# Tuning a nanobody against polyketide cyclase

The target is a polyketide cyclase from Micrococcales.

Target sequence: MSTFNALVITAEPGVPFVDMVREVDAPVADVFRAHTDPALVAQWVGPRELTMKIDSWDPKIGGTWAFTHTDPEGNVYGFRGVFHDVVPNQGIVRTFEFDGFPGHTSLERVELEDLGGRTRIRSHSVFQSQEDRDGMVASGMERGVREGYERMDELLGLRAS

Starting nanobody: QVQLQESGGGLVQAGGSLRLSCAASGSTFPPFRMGWYRQAPGKEREFVATITLFGRPKYADSVKGRFTISRDNAKNTVYLQMNSLKPEDTAVYYCAVSVNRFARKEEDFDYWGQGTQVTVSS

Modelled complex:
Amino acid sequence: MSTFNALVITAEPGVPFVDMVREVDAPVADVFRAHTDPALVAQWVGPRELTMKIDSWDPKIGGTWAFTHTDPEGNVYGFRGVFHDVVPNQGIVRTFEFDGFPGHTSLERVELEDLGGRTRIRSHSVFQSQEDRDGMVASGMERGVREGYERMDELLGLRAS
Amino acid sequence: QVQLQESGGGLVQAGGSLRLSCAASGSTFPPFRMGWYRQAPGKEREFVATITLFGRPKYADSVKGRFTISRDNAKNTVYLQMNSLKPEDTAVYYCAVSVNRFARKEEDFDYWGQGTQVTVSS
């Protein structure tokens, strides 16, 4: 098998945004299901060394989501938000809040672009300030997202686990 | 960028107590891990204590039961209460923080303070 597809992260100075692009060698329907079915979400979201527990996952307008990651030392990292849009096979808009930084909510748009049996995932996250954005990036965002997409590839049978 | 300001060091007699403080500034995002290391003359820097954003402490065996680490996340400040001090505790104490939640070892700490001298006389 070839290497994993690249994760491209852009965090331009002077703006409170993070943009990400990742191609997945699966149809948009599979990728969308991986984002919306809590049984699948629990298997790929986040870094490999953390265990995940979903507390809620209701992917519809006004639905909530919440989960925890637990690291090998027993630290529990909580995340939560509200879905604001969920368009089948096209995208998701949701809020995001980390329990360790309460009140510093961000807004994420994930778009799925159909490449003819493959999918390009584009995400755009807007933070309340560049400081919030920089702190979130520095906290280990790239590793968590990259390992998550690698686990999604494995879950979808695109790479050996 | 995070800036660290230590305080509370000084000279104390054996059996005495000191409380070190270290305030992190330059970011509103609280560090995932804050801690203390120390270096005695002619020795390598050694771990003393750490505490995570969620309050989980870890201590070197040599200080367990005598030192207590705590943090105030609203002030981004870590404290080290040092009781029953011994001459062997004499060292420069360095505050350190890591902003990355995956960082768990000394080499993974991103920011270090200038150090504060603790001297324990017999």

Every structure and outcome described here is a model's prediction, not an experimental measurement.

## Step 1: S27->T/P30->A/F32->W/R101->E

With S27->T/P30->A/F32->W in CDR1 and R101->E in CDR3 (numbering each chain sequentially), the nanobody is predicted to bind far more weakly. In the starting design, S27 makes no lasting contact, P30 rests on target F101, and F32 lies against target Y77, F98 and S139. Binder R101 also meets target Y77 and forms a backbone-to-backbone hydrogen bond with target S139. The variant cannot be placed reliably, so no single swap can be blamed, and the starting design remains the running best.

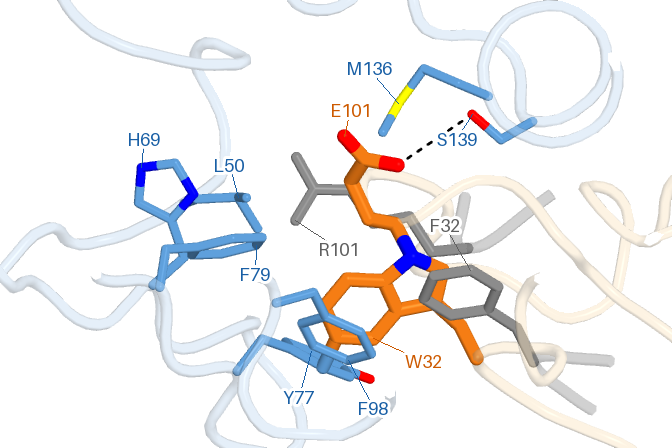
R101->E and F32->W, with old side chains in gray, new ones in orange, and target residues including Y77, F98 and S139 in blue. Here and below, any dashes link polar atoms that lie close in one sampled model; a bond that most other predictions lack is treated as absent in the text.

## Step 2: R101->P

The lone swap R101->P sharply lowers predicted affinity, and no dependable pose emerges. Proline lacks an amide hydrogen and restricts the backbone, so it plausibly disrupts the hydrogen bond to target S139 or the CDR3 shape that supports it.

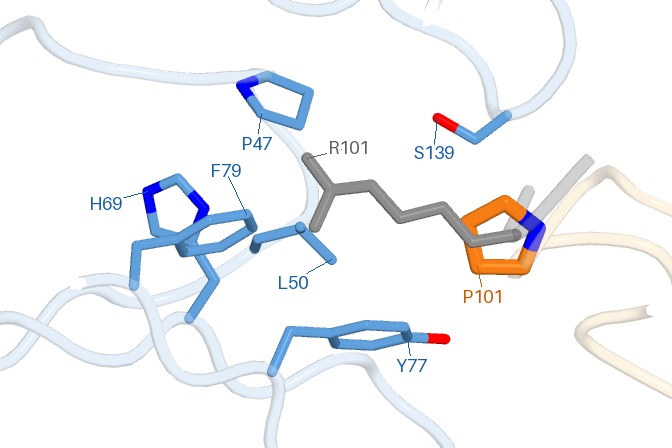
R101->P laid onto the earlier pose, near target L50, Y77 and S139.

## Step 3: N100->S/R101->P

Pairing N100->S with R101->P is predicted to destabilize the complex greatly. Binder N100 only grazes target A138, S139 and G140, and the variant's placement is uncertain. A smaller neighbor evidently does not rescue the proline.

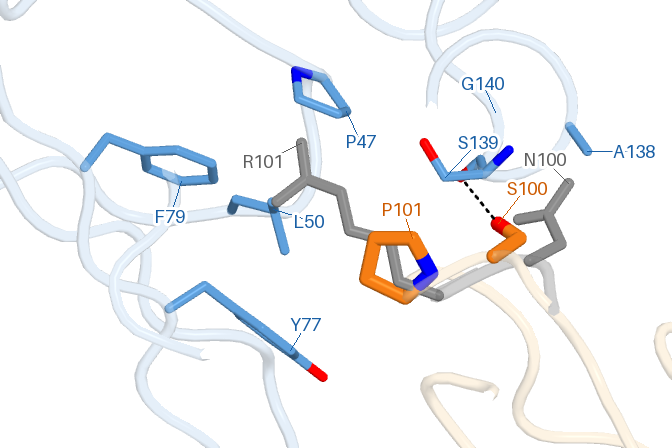
N100->S/R101->P beside target Y77, A138, S139 and G140.

## Step 4: F54->L

After F54->L in CDR2, the nanobody is predicted to bind worse. Binder F54 sits against target Y77, F98 and G100, whereas the leucine variant has no trustworthy pose. Both side chains are hydrophobic, which suggests that this aromatic patch prefers the reach or flat face of a ring at position 54.

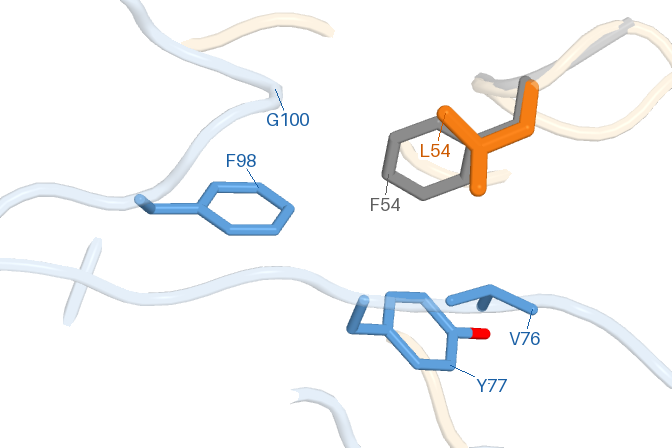
F54->L with target V76, Y77, F98 and G100.

## Step 5: F32->Y/R33->F/N100->F/F102->W

Predicted affinity is much lower with F32->Y/R33->F/N100->F/F102->W. Beforehand, binder R33 in CDR1 forms a salt bridge with target E73, and binder F102 in CDR3 leans on target P47, G140 and R143. The swaps remove that charge and enlarge the side chains at 32, 100 and 102. Lost attraction or crowding could be responsible, but there is no reliable pose to distinguish them. The starting design is still the running best.

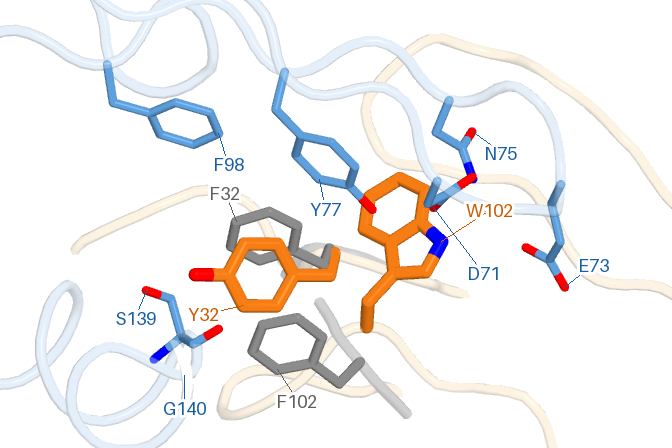
F102->W and F32->Y laid onto the earlier pose, with target Y77, F98, S139 and G140.

## Step 6: R101->Q

With R101->Q, the nanobody is predicted to bind more tightly, and this variant becomes the running best. Glutamine keeps both the packing against target Y77 and the backbone hydrogen bond with target S139, while binder F102 gains contact with target E49.

Arginine's charge therefore appears unnecessary here. It has no salt bridge to offset the cost of shedding water, so a shorter, neutral side chain may make the same contacts more cheaply.

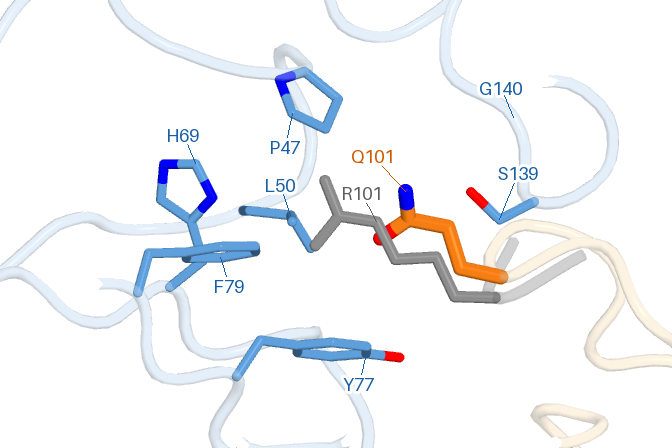
R101->Q among target L50, Y77, S139 and G140.

## Step 7: V99->L/F109->M

The CDR3 swaps V99->L/F109->M are predicted to stabilize the complex, and both are carried forward. Binder V99 only brushes target A138 and S139, while the longer leucine settles against A138. Neither residue at 109 touches the target consistently, and binder T28 loses a contact with target F101. Leucine's extra reach is a reasonable explanation, although this step cannot separate the two swaps.

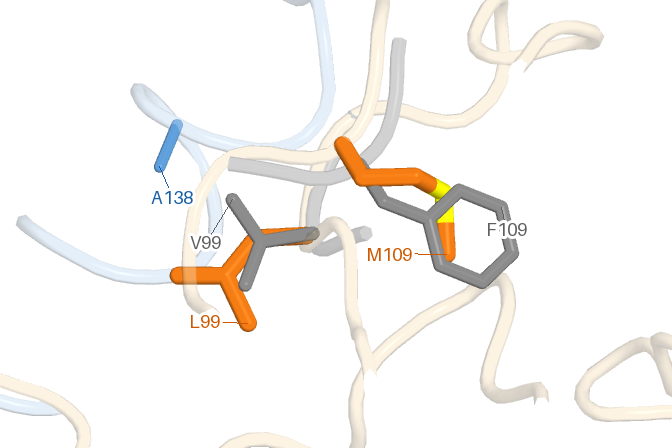
V99->L/F109->M with target A138.

## Step 8: F29->L/F32->L

Making F29->L/F32->L in CDR1 gives a design predicted to bind far worse. In the running best, F29 covers target F101 and the helical residues G135, M136 and S139, while binder F32 meets target Y77, F98 and S139. The variant finds no convincing pose. Losing both rings may leave too little packing, or leucine's branched shape may fit one site poorly.

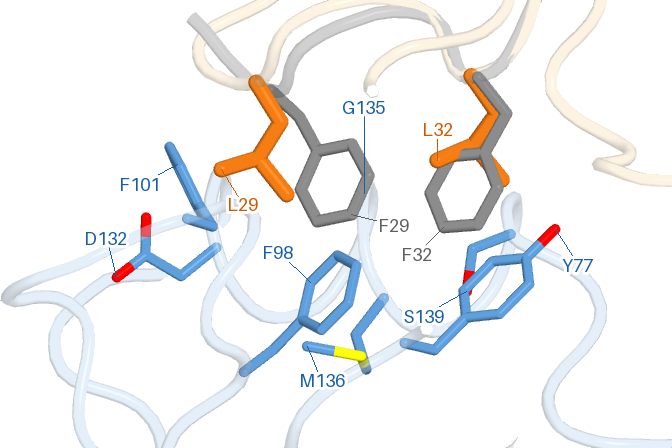
F29->L/F32->L laid onto the earlier pose, near target Y77, F98, F101 and M136.

## Step 9: R33->H/F102->Q

R33->H/F102->Q brings a large fall in predicted affinity. The new contacts cannot be read with confidence, but the old ones suggest causes. Histidine is shorter than arginine and mostly neutral, making it a poor partner for target E73. Glutamine lacks the broad nonpolar face that binder F102 presents to target P47, G140 and R143.

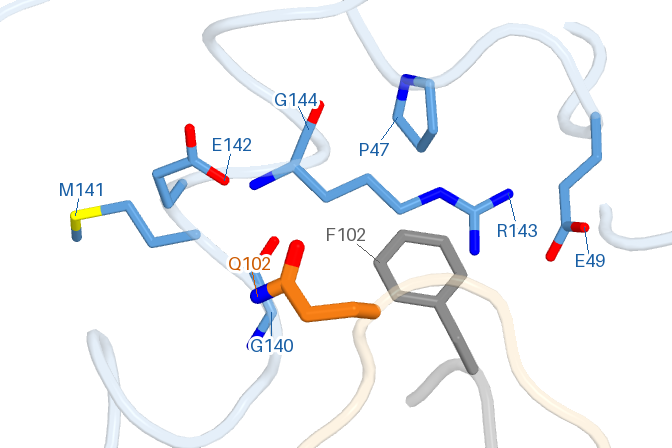
F102->Q laid onto the earlier pose, beside target P47, G140 and R143.

## Step 10: R33->F

On its own, R33->F is predicted to destabilize the complex severely. The salt bridge to target E73 disappears, and phenylalanine finds no stable contact in its place. Binder L53, R56 and R104 also lose their packing against target G100, N75 and E73, respectively, although binder T28 regains target F101. The charge pair seems to help seat the surrounding interface.

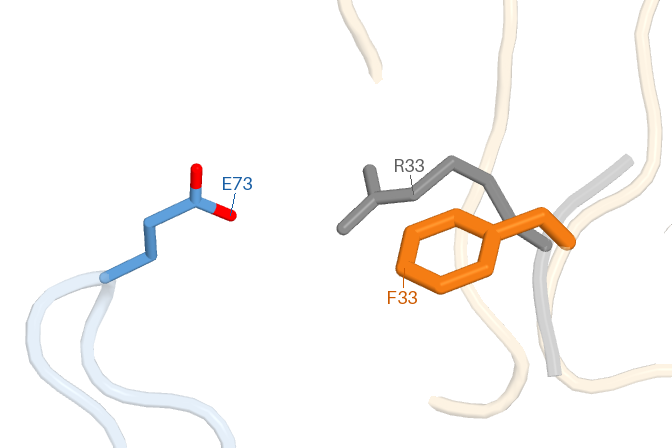
R33->F with target E73.

## Step 11: F32->L

F32->L leaves predicted affinity about the same, so the running best keeps F32. Leucine holds on to target F98 but gives up Y77 and S139. Meanwhile, binder F54 picks up target V76, and binder R56 moves its hydrogen bond from the backbone of target E73 to that of G74.

A smaller hydrophobic residue apparently suffices here. The loss in step 8 thus probably comes from F29->L or from the combination.

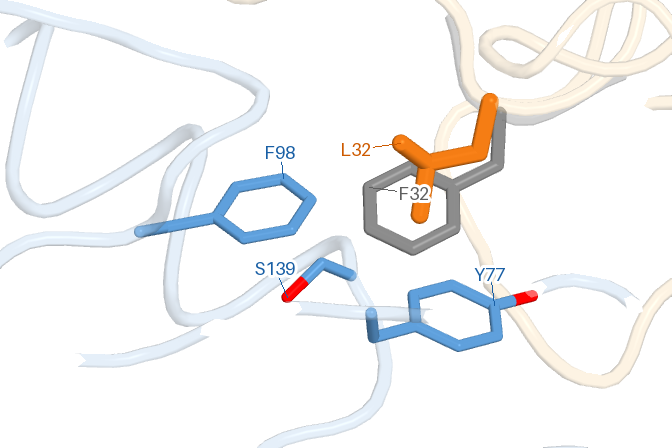
F32->L beside target Y77, F98 and S139.

## Step 12: F29->I/T52->N/R56->L/F102->W

The variant carrying F29->I/T52->N/R56->L/F102->W is predicted to bind much more weakly. In the running best's CDR2, T52 hydrogen-bonds to target N75, and R56 bonds to the backbone of target E73 while lying along G74 and N75. Leucine's side chain cannot donate that bond, and the other swaps reshape residues already in contact. With no reliable pose, the cause stays unresolved.

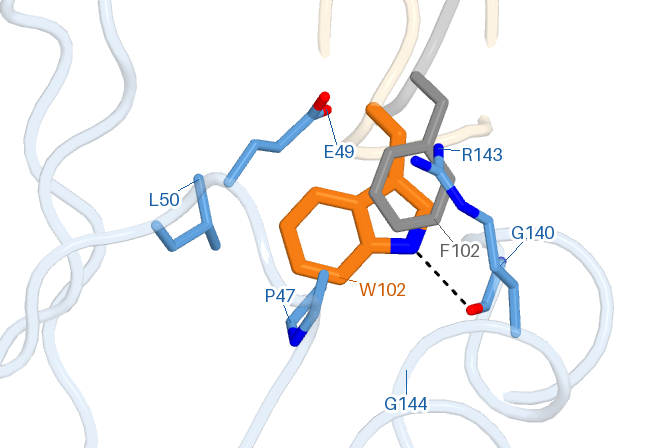
F102->W near target P47, E49, G140 and R143.

## Step 13: F29->T/L99->F

With F29->T/L99->F, the nanobody is predicted to bind about as well as before, and neither swap is kept. Threonine retains target F101 and G135 but loses M136 and S139. Phenylalanine at 99 merely skims target A138 and S139, where leucine packs against A138.

These thinner contacts do not explain the unchanged outcome. Still, a ring at 29 appears dispensable in this combination, so its absence alone is an incomplete explanation for steps 8 and 12.

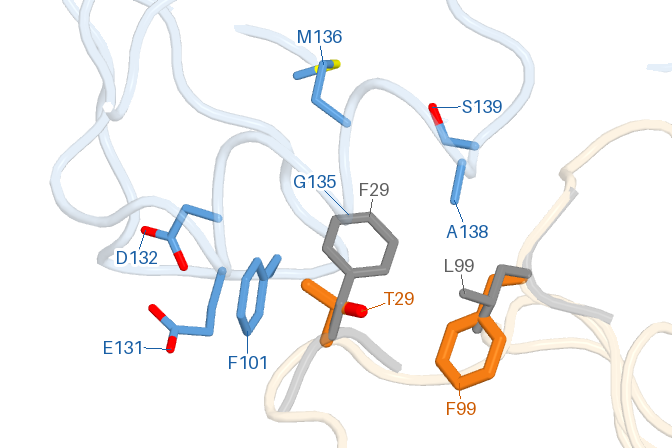
F29->T/L99->F with target F101, G135, M136, A138 and S139.

## Step 14: P31->L/T52->S/N100->S/Q101->M

Predicted affinity is higher with P31->L/T52->S/N100->S/Q101->M, and all four swaps enter the running best. Binder position 31 still makes no lasting contact, and S100 only grazes the target. Binder S52 keeps the hydrogen bond to target N75 without threonine's packing. Binder M101 preserves the contact with target Y77 and the backbone pairing with S139, though glutamine's side-chain bond to that backbone is gone. Elsewhere, binder L53 leaves target G100, and binder R56 shifts its hydrogen bond from target E73 to G74.

Methionine may suit the aromatic surface of Y77, and replacing proline may relax CDR1, but no swap can be credited individually.

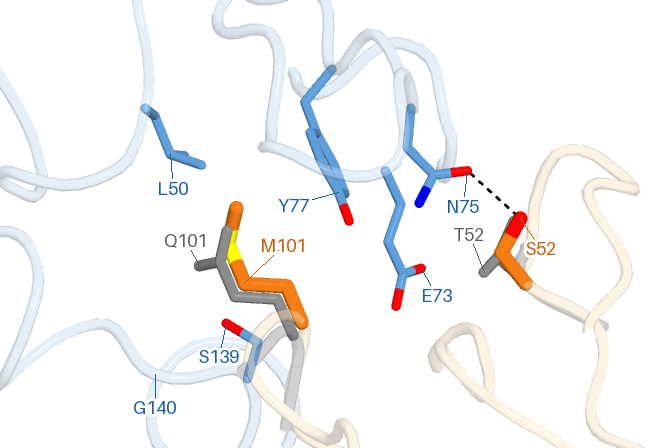
Q101->M and T52->S with target N75, Y77 and S139.

## Step 15: F32->E

F32->E is predicted to weaken binding greatly and is not kept. Glutamate hydrogen-bonds to target Y77, and binder R33 gains a salt bridge with target D71, but position 32 no longer packs against target Y77, F98 and S139. Since leucine is tolerated, the likely problem is placing a charge in a hydrophobic patch.

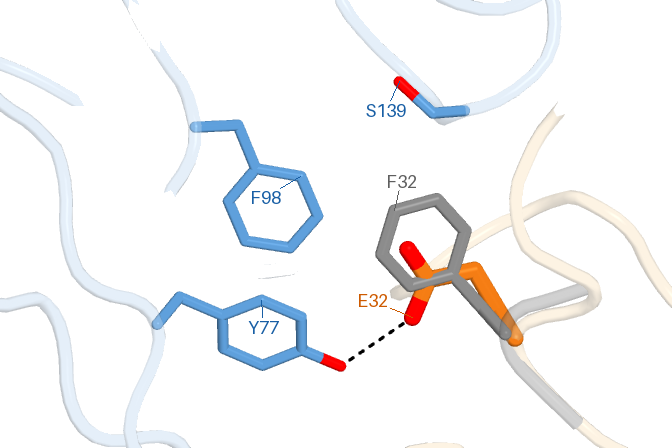
F32->E beside target Y77, F98 and S139.

## The overall best design

The design from step 14 is predicted to bind far more tightly than the start, from which it differs by P31->L/T52->S/V99->L/N100->S/R101->M/F109->M.

Final sequence: QVQLQESGGGLVQAGGSLRLSCAASGSTFPLFRMGWYRQAPGKEREFVATISLFGRPKYADSVKGRFTISRDNAKNTVYLQMNSLKPEDTAVYYCAVSLSMFARKEEDMDYWGQGTQVTVSS

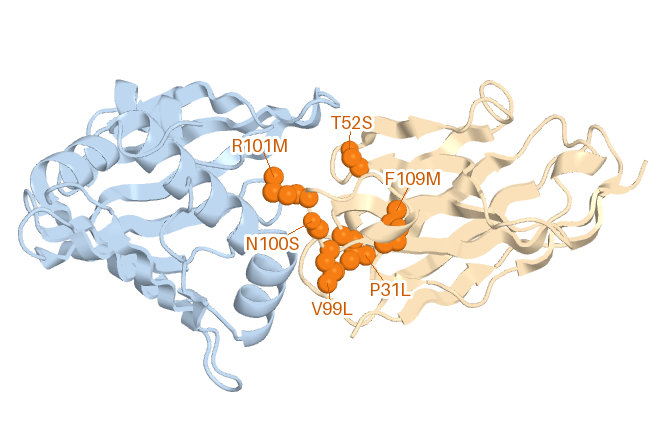
The final complex, with the target in pale blue, the binder in pale orange, and side chains that differ from the start as orange spheres.

## What this target wants from a binder

The predictions favor hydrophobic packing around target Y77 and F98. Binder position 54 prefers phenylalanine to leucine, while 32 accepts either. At binder 101, they favor a neutral, flexible side chain, glutamine or methionine, with a backbone free to bond to target S139.

At the target's acidic patch, they favor arginine at binder 33, facing E73. In the final model, binder K58 also pairs with E73, and binder R104 with target E49, D71 and E73. A small hydroxyl residue at binder 52 serves target N75. Binder F29 and L99 cover the target's helix, and binder F102 meets target P47 and R143, though the evidence for these positions comes only from combined swaps.

The clearest things to avoid, according to the predictions, are proline at binder 101, a negative charge at 32, leucine at 54, and loss of the positive charge at 33.